# Reading an antibody interface on a RelE/ParE family toxin

The antibody Fv studied here covers a surface made of a long loop, part of a strand and the C-terminal end of its target, a bacterial RelE/ParE family toxin from a toxin-antitoxin system.

Target sequence: MYSLKLHDKVYDDLKVLDKALIVKIFKKLKQIQQSPKIGENLGNKNGMNLSGFKKVYLDKKRVRIVFEVQDSILTIYTIAIGQRDDMEVYKKAFDRL

Starting design: VH: QVQLQESGPGLVKPSETLSLTCTVSGFSISDYELHWVRQAPGKGLEWLGVIWNNGETYYNTPFTSRLTISVDTSKNQFSLKLSSVTAADTAVYYCARGWVFDGFHWGQGTLVTVSS VL: EIVLTQSPDFQSVTPKEKVTITCRASQSVYRALHWYQQKPDQSPKLLIKHASKLESGIPSRFSGSGSGTDFTLTINSLEAEDAATYYCQQNLYTPFTFGQGTKLEIK

Modelled complex:
């Protein structure tokens, strides 16, 4: 079981979401803690190296959780709404390292 | 403990293909970036290319037509092939493991001399 | 391509002095900047990762700072064993690149 760590700015990401969606997000975080391999590796995106980041989708792909797994710690960097801003989401996660 | 070790011929004739293998232990090659870097005698470090854990490769511009990086996950090995070599390709060749949050963890290096 | 320019190229230093080496990137690499030490006939050794994080097993006299385009490696109280060539490296944007190196010698 991995330890869960939320980046301080993730609380800001959550503030704009309704309560039902937040419940789904924390349920998904629990699943990731049990099996981080359910996350998709990001790799190279348009010449930007995102290796070491993983993502999961929920809520019909409207919500994206971007995270890292290292040394038995699951670190959540970004929780984002919308798919049209892919690189903005990944840059935001990178800024939060 | 993370370890990487280069192996292959130390002497290659001009116009032939330089072929090296990196054998790793202490990690799975399917989880990391895998890199090749070289250093000509008395010179700085030159990044050659990478294979990501999704199988995607990127080769540095001078090498795009000559370089191939591949993996053999069953042997926990990855390899370099550099075709059409000249004396300018004489260098110490390093394999390395990378990750965006970390720098490289390096192999011990192997000298390859290109000479008739 | 992101060019990393180190300064100085060469420095001869008295033991126990403070040494500062800079690395400037041609465009922002955020904090994806790493420092290596290379002694003659050895492979590079990771010193500082992600601009400022000390690698396990590296003496605390080494430190790194910076983000974006301007980065610094500091050696507080130089030891004789620190004579080496030092490289910065960015691994954010392909092609990944190294600085030209800074050779550090002991007087």
């Amino acid at each position: 079981m991995y330890s869960l760590k939320l980046h301080d700015k993730v609380y800001d990401d959550l503030k704009v979401l309704d309560k039902a969606l937040i419940v789904k997000i924390f349920k998904k975080l629990k699943q990731i803690q049990q099996s981080p391999k359910i996350g998709e590796n990001l790799g190279n995106k348009n010449g930007m190296n995102l290796s070491g980041f993983k993502k999961v989708y929920l809520d019909k792909k409207r919500v994206r959780i971007v995270f890292e797994v290292q040394d038995s710690i699951l670190t959540i960097y970004t929780i984002a709404i919308g798919q049209r801003d892919d690189m903005e989401v990944y840059k935001k996660a990178f800024d939060r390292l | 403990q993370v370890q990487l070790q280069e192996s292959g011929p130390g002497l290659v004739k001009p116009s032939e293909t330089l072929s090296l293998t990196c054998t790793v232990s202490g990690f799975s090659i399917s989880d990391y970036e895998l890199h090749w870097v070289r250093q000509a005698p008395g010179k700085g470090l030159e990044w050659l290319g990478v294979i990501w854990n999704n199988g995607e490769t990127y080769y540095n511009t001078p090498f795009t037509s000559r370089l191939t990086i591949s993996v053999d996950t069953s042997k926990n090995q990855f390899s370099l092939k550099l075709s059409s070599v000249t004396a300018a390709d004489t260098a110490v060749y390093y394999c390395a493991r990378g990750w965006v949050f970390d720098g490289f963890h390096w192999g011990q290096g192997t000298l390859v001399t290109v000479s008739s | 391509e992101i060019v990393l320019t180190q300064s100085p190229d060469f420095q001869s230093v008295t033991p126990k002095e403070k040494v500062t080496i800079t690395c400037r990137a041609s465009q922002s690499v955020y904090r994806a900047l790493h420092w290596y030490q290379q002694k003659p006939d050895q492979s590079p050794k990771l010193l500082i990762k992600h601009a400022s994080k000390l690698e396990s097993g590296i003496p605390s006299r080494f430190s790194g700072s910076g983000s974006g385009t301007d980065f610094t490696l500091t050696i507080n109280s130089l030891e004789a064993e620190d004579a080496a060539t030092y490289y910065c490296q960015q691994n954010l944007y392909t092609p990944f690149t190294f600085g030209q190196g800074t050779k550090l010698e002991i007087k």

The target's loop runs from Asn41 to Phe53, the strand supplies Glu68 to Gln70, and the C-terminal end offers Phe94, Asp95 and Leu97. Antibody residues are marked heavy or light, and all others are the target's. Numbering is sequential along each chain and follows no antibody scheme. All structures and outcomes here are computed, not measured. Each variant is compared with its parent, the best design so far.

## 1. Heavy Val100

Heavy Val100 touches Asn49 and Phe94, and its backbone hydrogen-bonds to Ser51. What follows from changing valine 100 to glycine?

Prediction: The variant is more likely to bind, by the model, and becomes the parent. Glycine gives up the packing but keeps a backbone bond to Ser51. Less bulk or more flexibility may help the antibody loop settle.

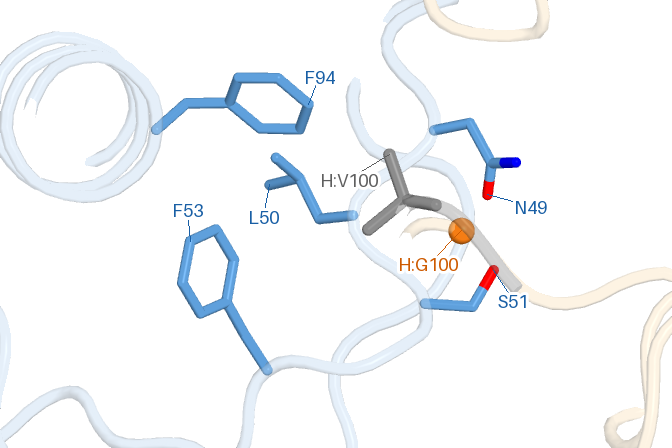
Heavy valine 100 (gray) to glycine (orange), with target Asn49, Ser51 and Phe94 in blue. Only one of the repeated predictions is pictured each time, with dashes for its possible hydrogen bonds; some don't hold up in repeat predictions, and the text doesn't count them.

## 2. Heavy Trp99 and light Leu92

Heavy Trp99 rests on Gly52, while light Leu92 touches Met48 and Phe94 and shares a backbone bond with Asn49. What if heavy tryptophan 99 changes to tyrosine and light leucine 92 to glycine?

Prediction: The model makes binding less likely. Tyrosine hydrogen-bonds to the Gly52 and Val69 backbones, while glycine keeps only the Asn49 bond. Lost hydrophobic packing may outweigh the new bonds, though neither change is isolated.

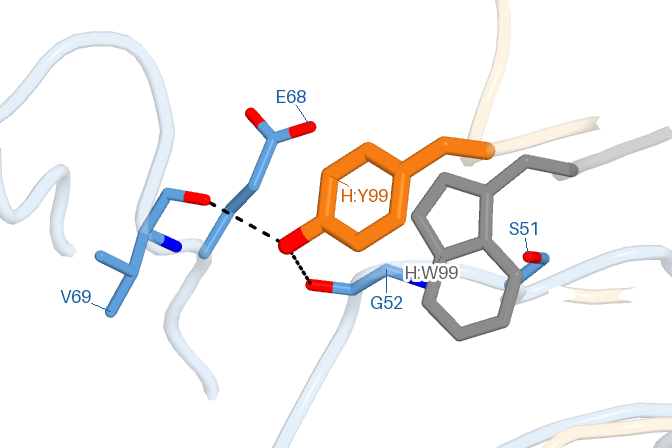
Heavy tryptophan 99 to tyrosine, beside target Gly52 and Val69.

## 3. Heavy Phe101

Heavy Phe101 lies against Gly52, Phe53, Glu68, Phe94 and Leu97. How does changing phenylalanine 101 to arginine fare?

Prediction: By the model, this variant is far more likely to bind, and it becomes the parent. Arginine forms a salt bridge with Glu68, hydrogen-bonds to the Asn49 and Ser51 backbones and still touches Leu97. It probably satisfies polar groups that a phenyl ring could only cover.

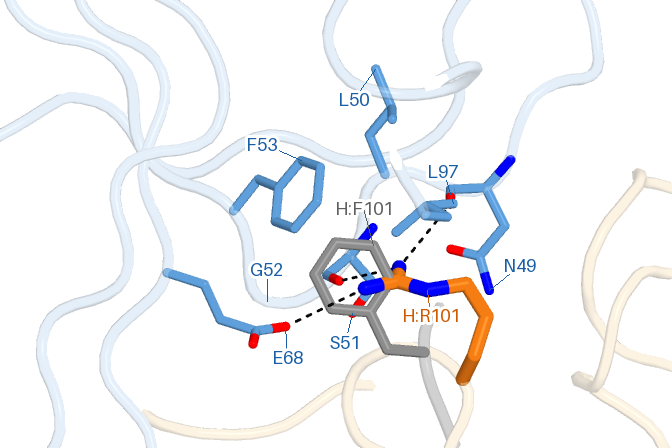
Heavy phenylalanine 101 to arginine, among target Asn49, Ser51, Glu68 and Leu97.

## 4. Heavy Asp31

Heavy Asp31 forms a salt bridge with Lys37. What comes of changing aspartate 31 to glutamine?

Prediction: Binding is about as likely, by the model, and the parent stays. Glutamine finds no lasting contact, suggesting that this peripheral bridge contributes little.

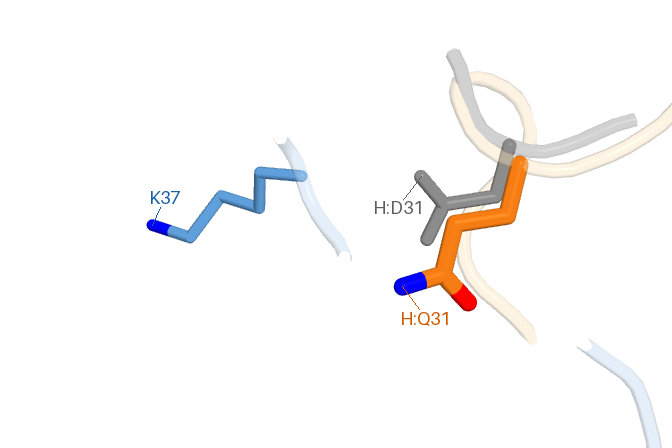
Heavy aspartate 31 to glutamine, with target Lys37.

## 5. Light Leu92

Light Leu92 touches Phe94 and bonds to the Asn49 backbone. What does changing leucine 92 to phenylalanine do?

Prediction: The model rates the variant less likely to bind. The ring keeps both contacts and adds Met48, but heavy Arg101 and light Tyr30 lose Leu97, and heavy Asp102 loses Gln70. The extra bulk may displace its neighbours.

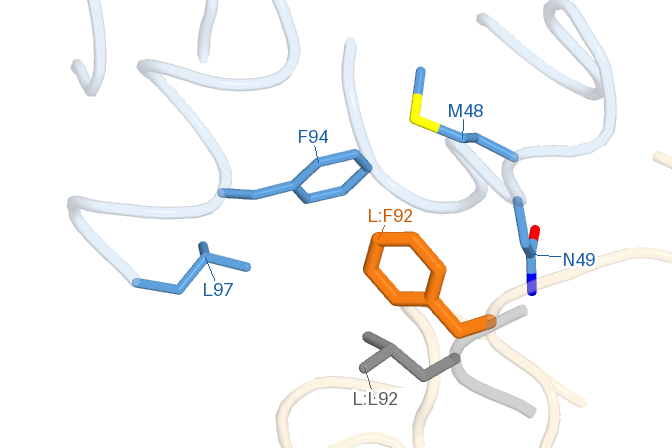
Light leucine 92 to phenylalanine, near target Met48, Asn49 and Phe94.

## 6. Heavy Arg101 and light Thr94

Heavy Arg101 engages Asn49, Ser51, Glu68 and Leu97, while light Thr94 hydrogen-bonds to Asn44 and Gly47. What if heavy arginine 101 changes to tryptophan and light threonine 94 to histidine?

Prediction: Binding becomes far less likely, by the model. The antibody cannot be placed reliably, so new contacts are unknown. Losing arginine's polar network is a plausible cause, but histidine may contribute.

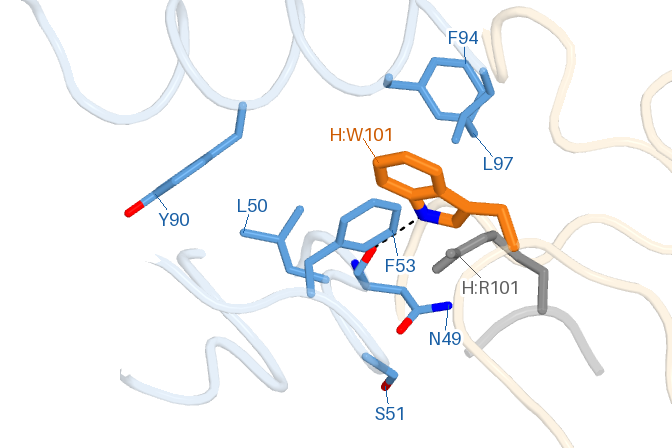
Heavy arginine 101 to tryptophan, with target Asn49, Phe53, Phe94 and Leu97.

## 7. Heavy Asn54 and light Phe96

Heavy Asn54 hydrogen-bonds to the Asn41 backbone, and light Phe96 touches Asn49. What happens on changing heavy asparagine 54 to leucine and light phenylalanine 96 to tyrosine?

Prediction: This variant is far less likely to bind, by the model. Tyrosine adds a bond to Asn49, but leucine only grazes Asn41, which heavy Asn53 also loses. A loosened hold on that end of the loop may be responsible, although either change could be costly.

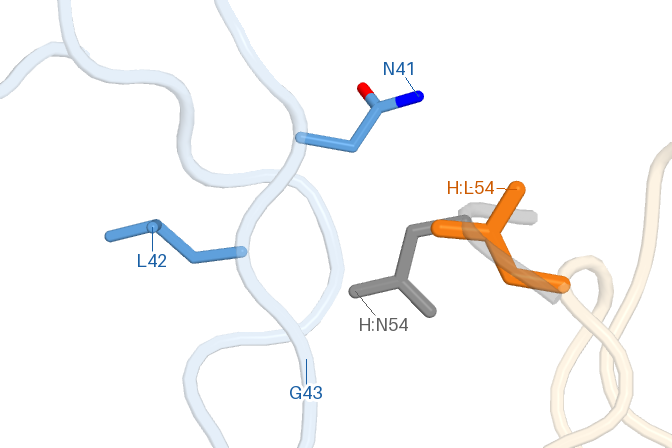
Heavy asparagine 54 to leucine, beside target Asn41, Leu42 and Gly43.

## 8. Light Tyr93

Light Tyr93 leans on Phe94. Does changing tyrosine 93 to arginine matter?

Prediction: The model sees little difference, so the parent stays. Arginine also lies against Phe94, its long side chain perhaps standing in for the ring.

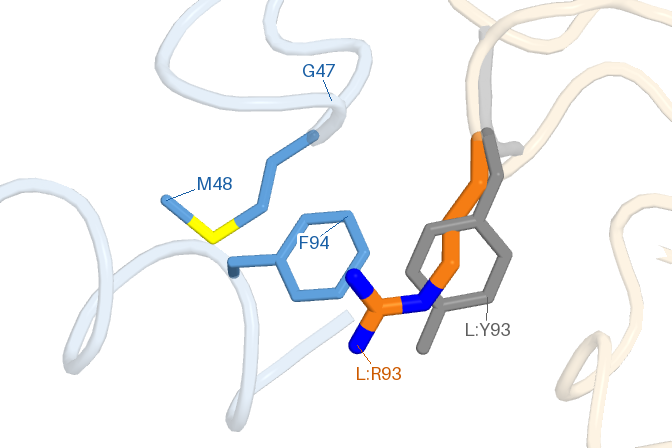
Light tyrosine 93 to arginine, near target Met48 and Phe94.

## 9. Light Leu92

Light Leu92 meets Phe94 and the Asn49 backbone. What about changing leucine 92 to valine?

Prediction: By the model, binding is less likely. Valine retains both contacts, but light Tyr30 slips from Leu97 and light Thr94 loses its packing against Asn44. Since phenylalanine also fares worse, leucine's particular shape seems to suit this spot.

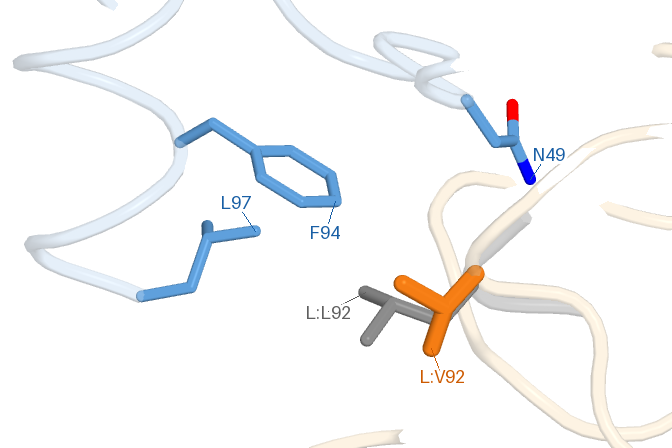
Light leucine 92 to valine, with target Asn49, Phe94 and Leu97.

## 10. Heavy Trp52

Heavy Trp52 covers Gly43, Asn44 and Ser51. What results from changing tryptophan 52 to asparagine?

Prediction: The modelled likelihood of binding holds steady, and the parent is kept. Asparagine scarcely reaches Gly43, but heavy Tyr58 now meets Asn44, which may compensate.

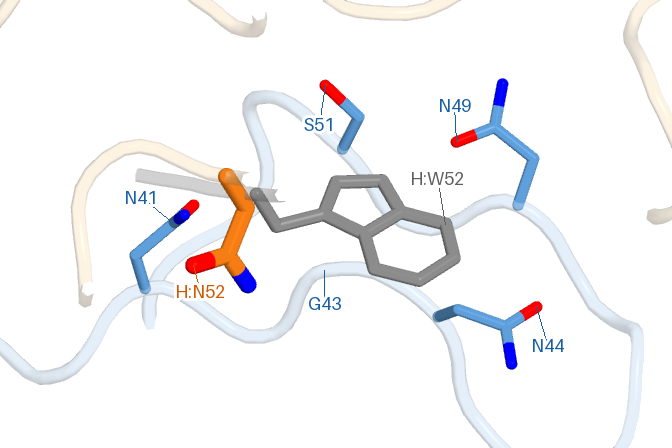
Heavy tryptophan 52 to asparagine, near target Gly43, Asn44 and Ser51.

## 11. Heavy Arg101 and Asp102

Heavy Arg101 bonds to Glu68, Asn49 and Ser51, and heavy Asp102 to Gln70. What if arginine 101 changes to leucine and aspartate 102 to tryptophan?

Prediction: The model finds this variant far less likely to bind. Leucine touches Asn49, Phe94 and Leu97, while tryptophan hydrogen-bonds to Glu68 and Gln70. These contacts probably cannot replace arginine's charge and backbone bonds, though the two effects are not separated.

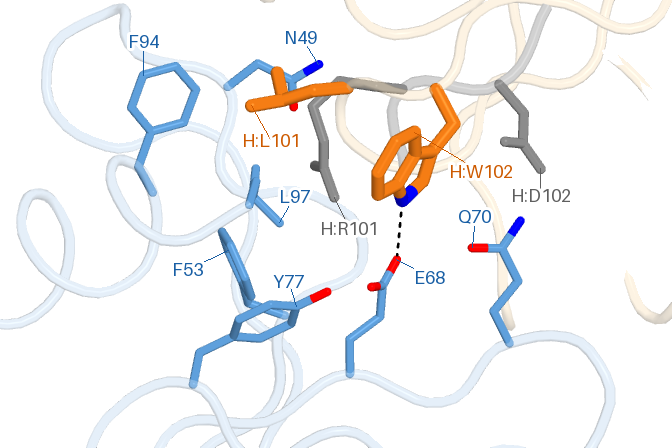
Heavy arginine 101 to leucine and aspartate 102 to tryptophan, with target Glu68, Gln70 and Leu97.

## 12. Light Asn91

The backbone of light Asn91 hydrogen-bonds to Asn49. How does changing asparagine 91 to aspartate turn out?

Prediction: The variant is about as likely to bind, by the model, and is not carried forward. The bond persists, presumably because it does not depend on the side chain.

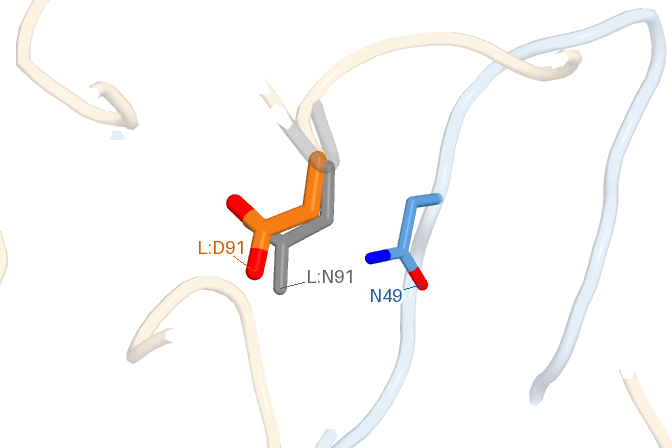
Light asparagine 91 to aspartate, beside target Asn49.

## 13. Heavy Gly100

Heavy Gly100 bonds through its backbone to Asn49 and Ser51. What is the effect of changing glycine 100 to leucine?

Prediction: Leucine leaves the design less likely to bind, by the model. It touches Gly52 and Gln70 but loses the Asn49 bond, while heavy Trp99 and heavy Asp102 both lose Gln70. Like valine, it may crowd the antibody loop.

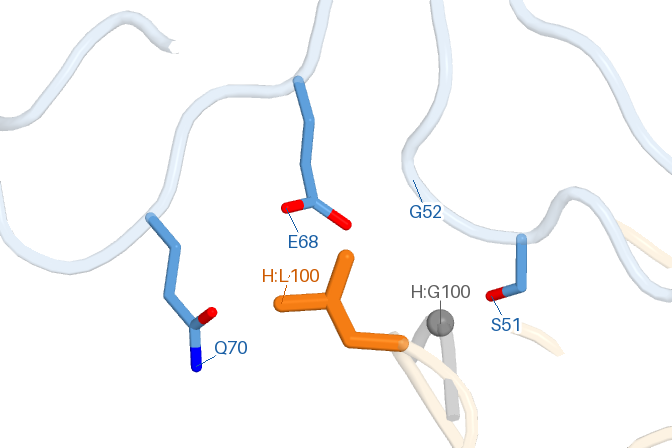
Heavy glycine 100 to leucine, near target Ser51, Gly52 and Gln70.

## 14. Heavy Trp52 and light Tyr30

Heavy Trp52 lies over Gly43, Asn44 and Ser51, and light Tyr30 touches Leu97. What follows from changing heavy tryptophan 52 to phenylalanine and light tyrosine 30 to lysine?

Prediction: Binding is more likely, by the model, and both changes are kept. Both new residues preserve the packing, and lysine adds a hydrogen bond to the Asp95 backbone. That bond may help, as may the smaller ring, but neither is tested alone.

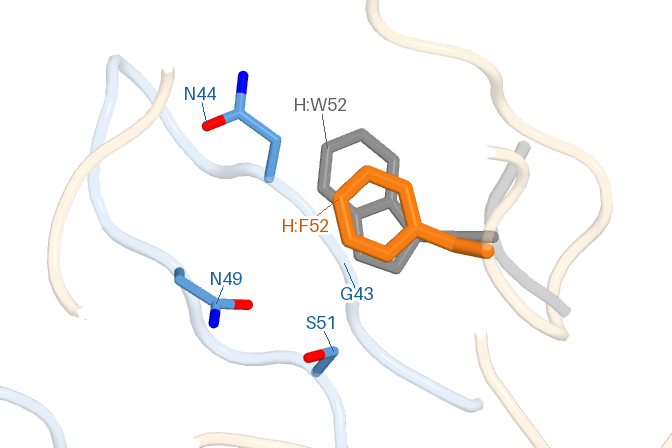
Heavy tryptophan 52 to phenylalanine, with target Gly43, Asn44 and Ser51.

## 15. Light Thr94

Light Thr94 hydrogen-bonds to Asn44 and shares a backbone bond with Gly47. What does changing threonine 94 to valine bring?

Prediction: The model puts it level with the parent, which stays. Valine keeps the Gly47 bond and rests against Asn44 and Asn49, so its similar shape may make up for the missing hydroxyl.

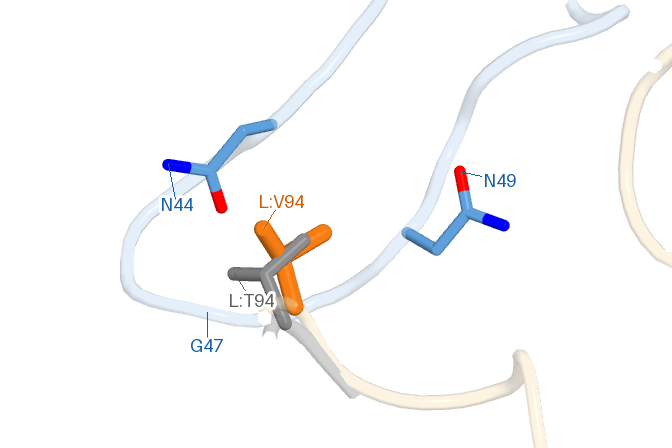
Light threonine 94 to valine, among target Asn44, Gly47 and Asn49.

## 16. Heavy Glu33

Heavy Glu33 touches Ser51. What if glutamate 33 changes to serine?

Prediction: By the model, the chance of binding is essentially unchanged, and the parent stands. Serine makes no stable contact, suggesting that glutamate adds little here.

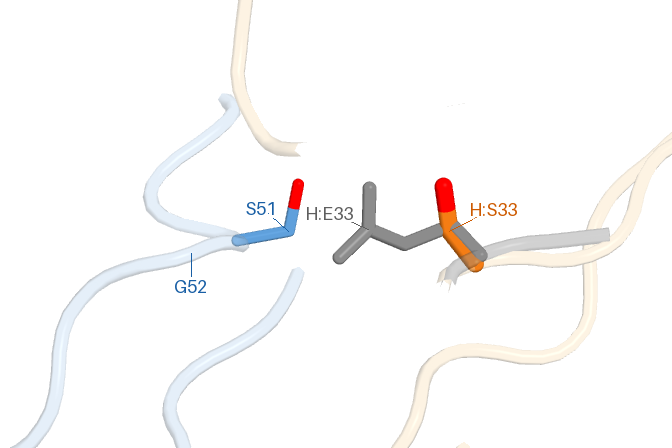
Heavy glutamate 33 to serine, near target Ser51 and Gly52.

## What the target wants

The best design combines heavy valine 100 to glycine, heavy phenylalanine 101 to arginine, heavy tryptophan 52 to phenylalanine and light tyrosine 30 to lysine. By the model, it is far more likely to bind than the start, and its interface is predicted with confidence.

Final design: VH: QVQLQESGPGLVKPSETLSLTCTVSGFSISDYELHWVRQAPGKGLEWLGVIFNNGETYYNTPFTSRLTISVDTSKNQFSLKLSSVTAADTAVYYCARGWGRDGFHWGQGTLVTVSS VL: EIVLTQSPDFQSVTPKEKVTITCRASQSVKRALHWYQQKPDQSPKLLIKHASKLESGIPSRFSGSGSGTDFTLTINSLEAEDAATYYCQQNLYTPFTFGQGTKLEIK

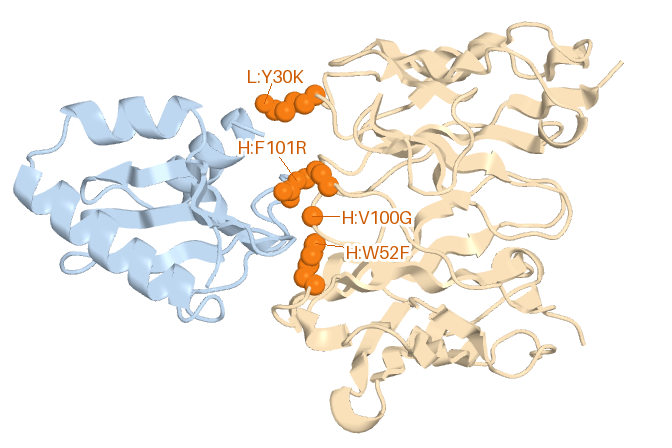
The final complex, with the target pale blue, the antibody pale orange and side chains that differ from the start as orange spheres.

Above all, the predictions favor arginine at heavy 101, pairing with Glu68 and bonding to the Asn49 and Ser51 backbones. They also favor glycine at heavy 100 and leucine at light 92, against Phe94. On the weaker evidence of paired changes, they favor heavy Phe52 with light Lys30, and keeping polar heavy Asn54 at Asn41 with light Phe96 at Asn49.

Heavy 31 and 33 and light 91, 93 and 94 tolerate the single changes tried. The predictions argue against hydrophobic residues at heavy 100 or 101 and against larger or smaller ones at light 92, even where these add contacts.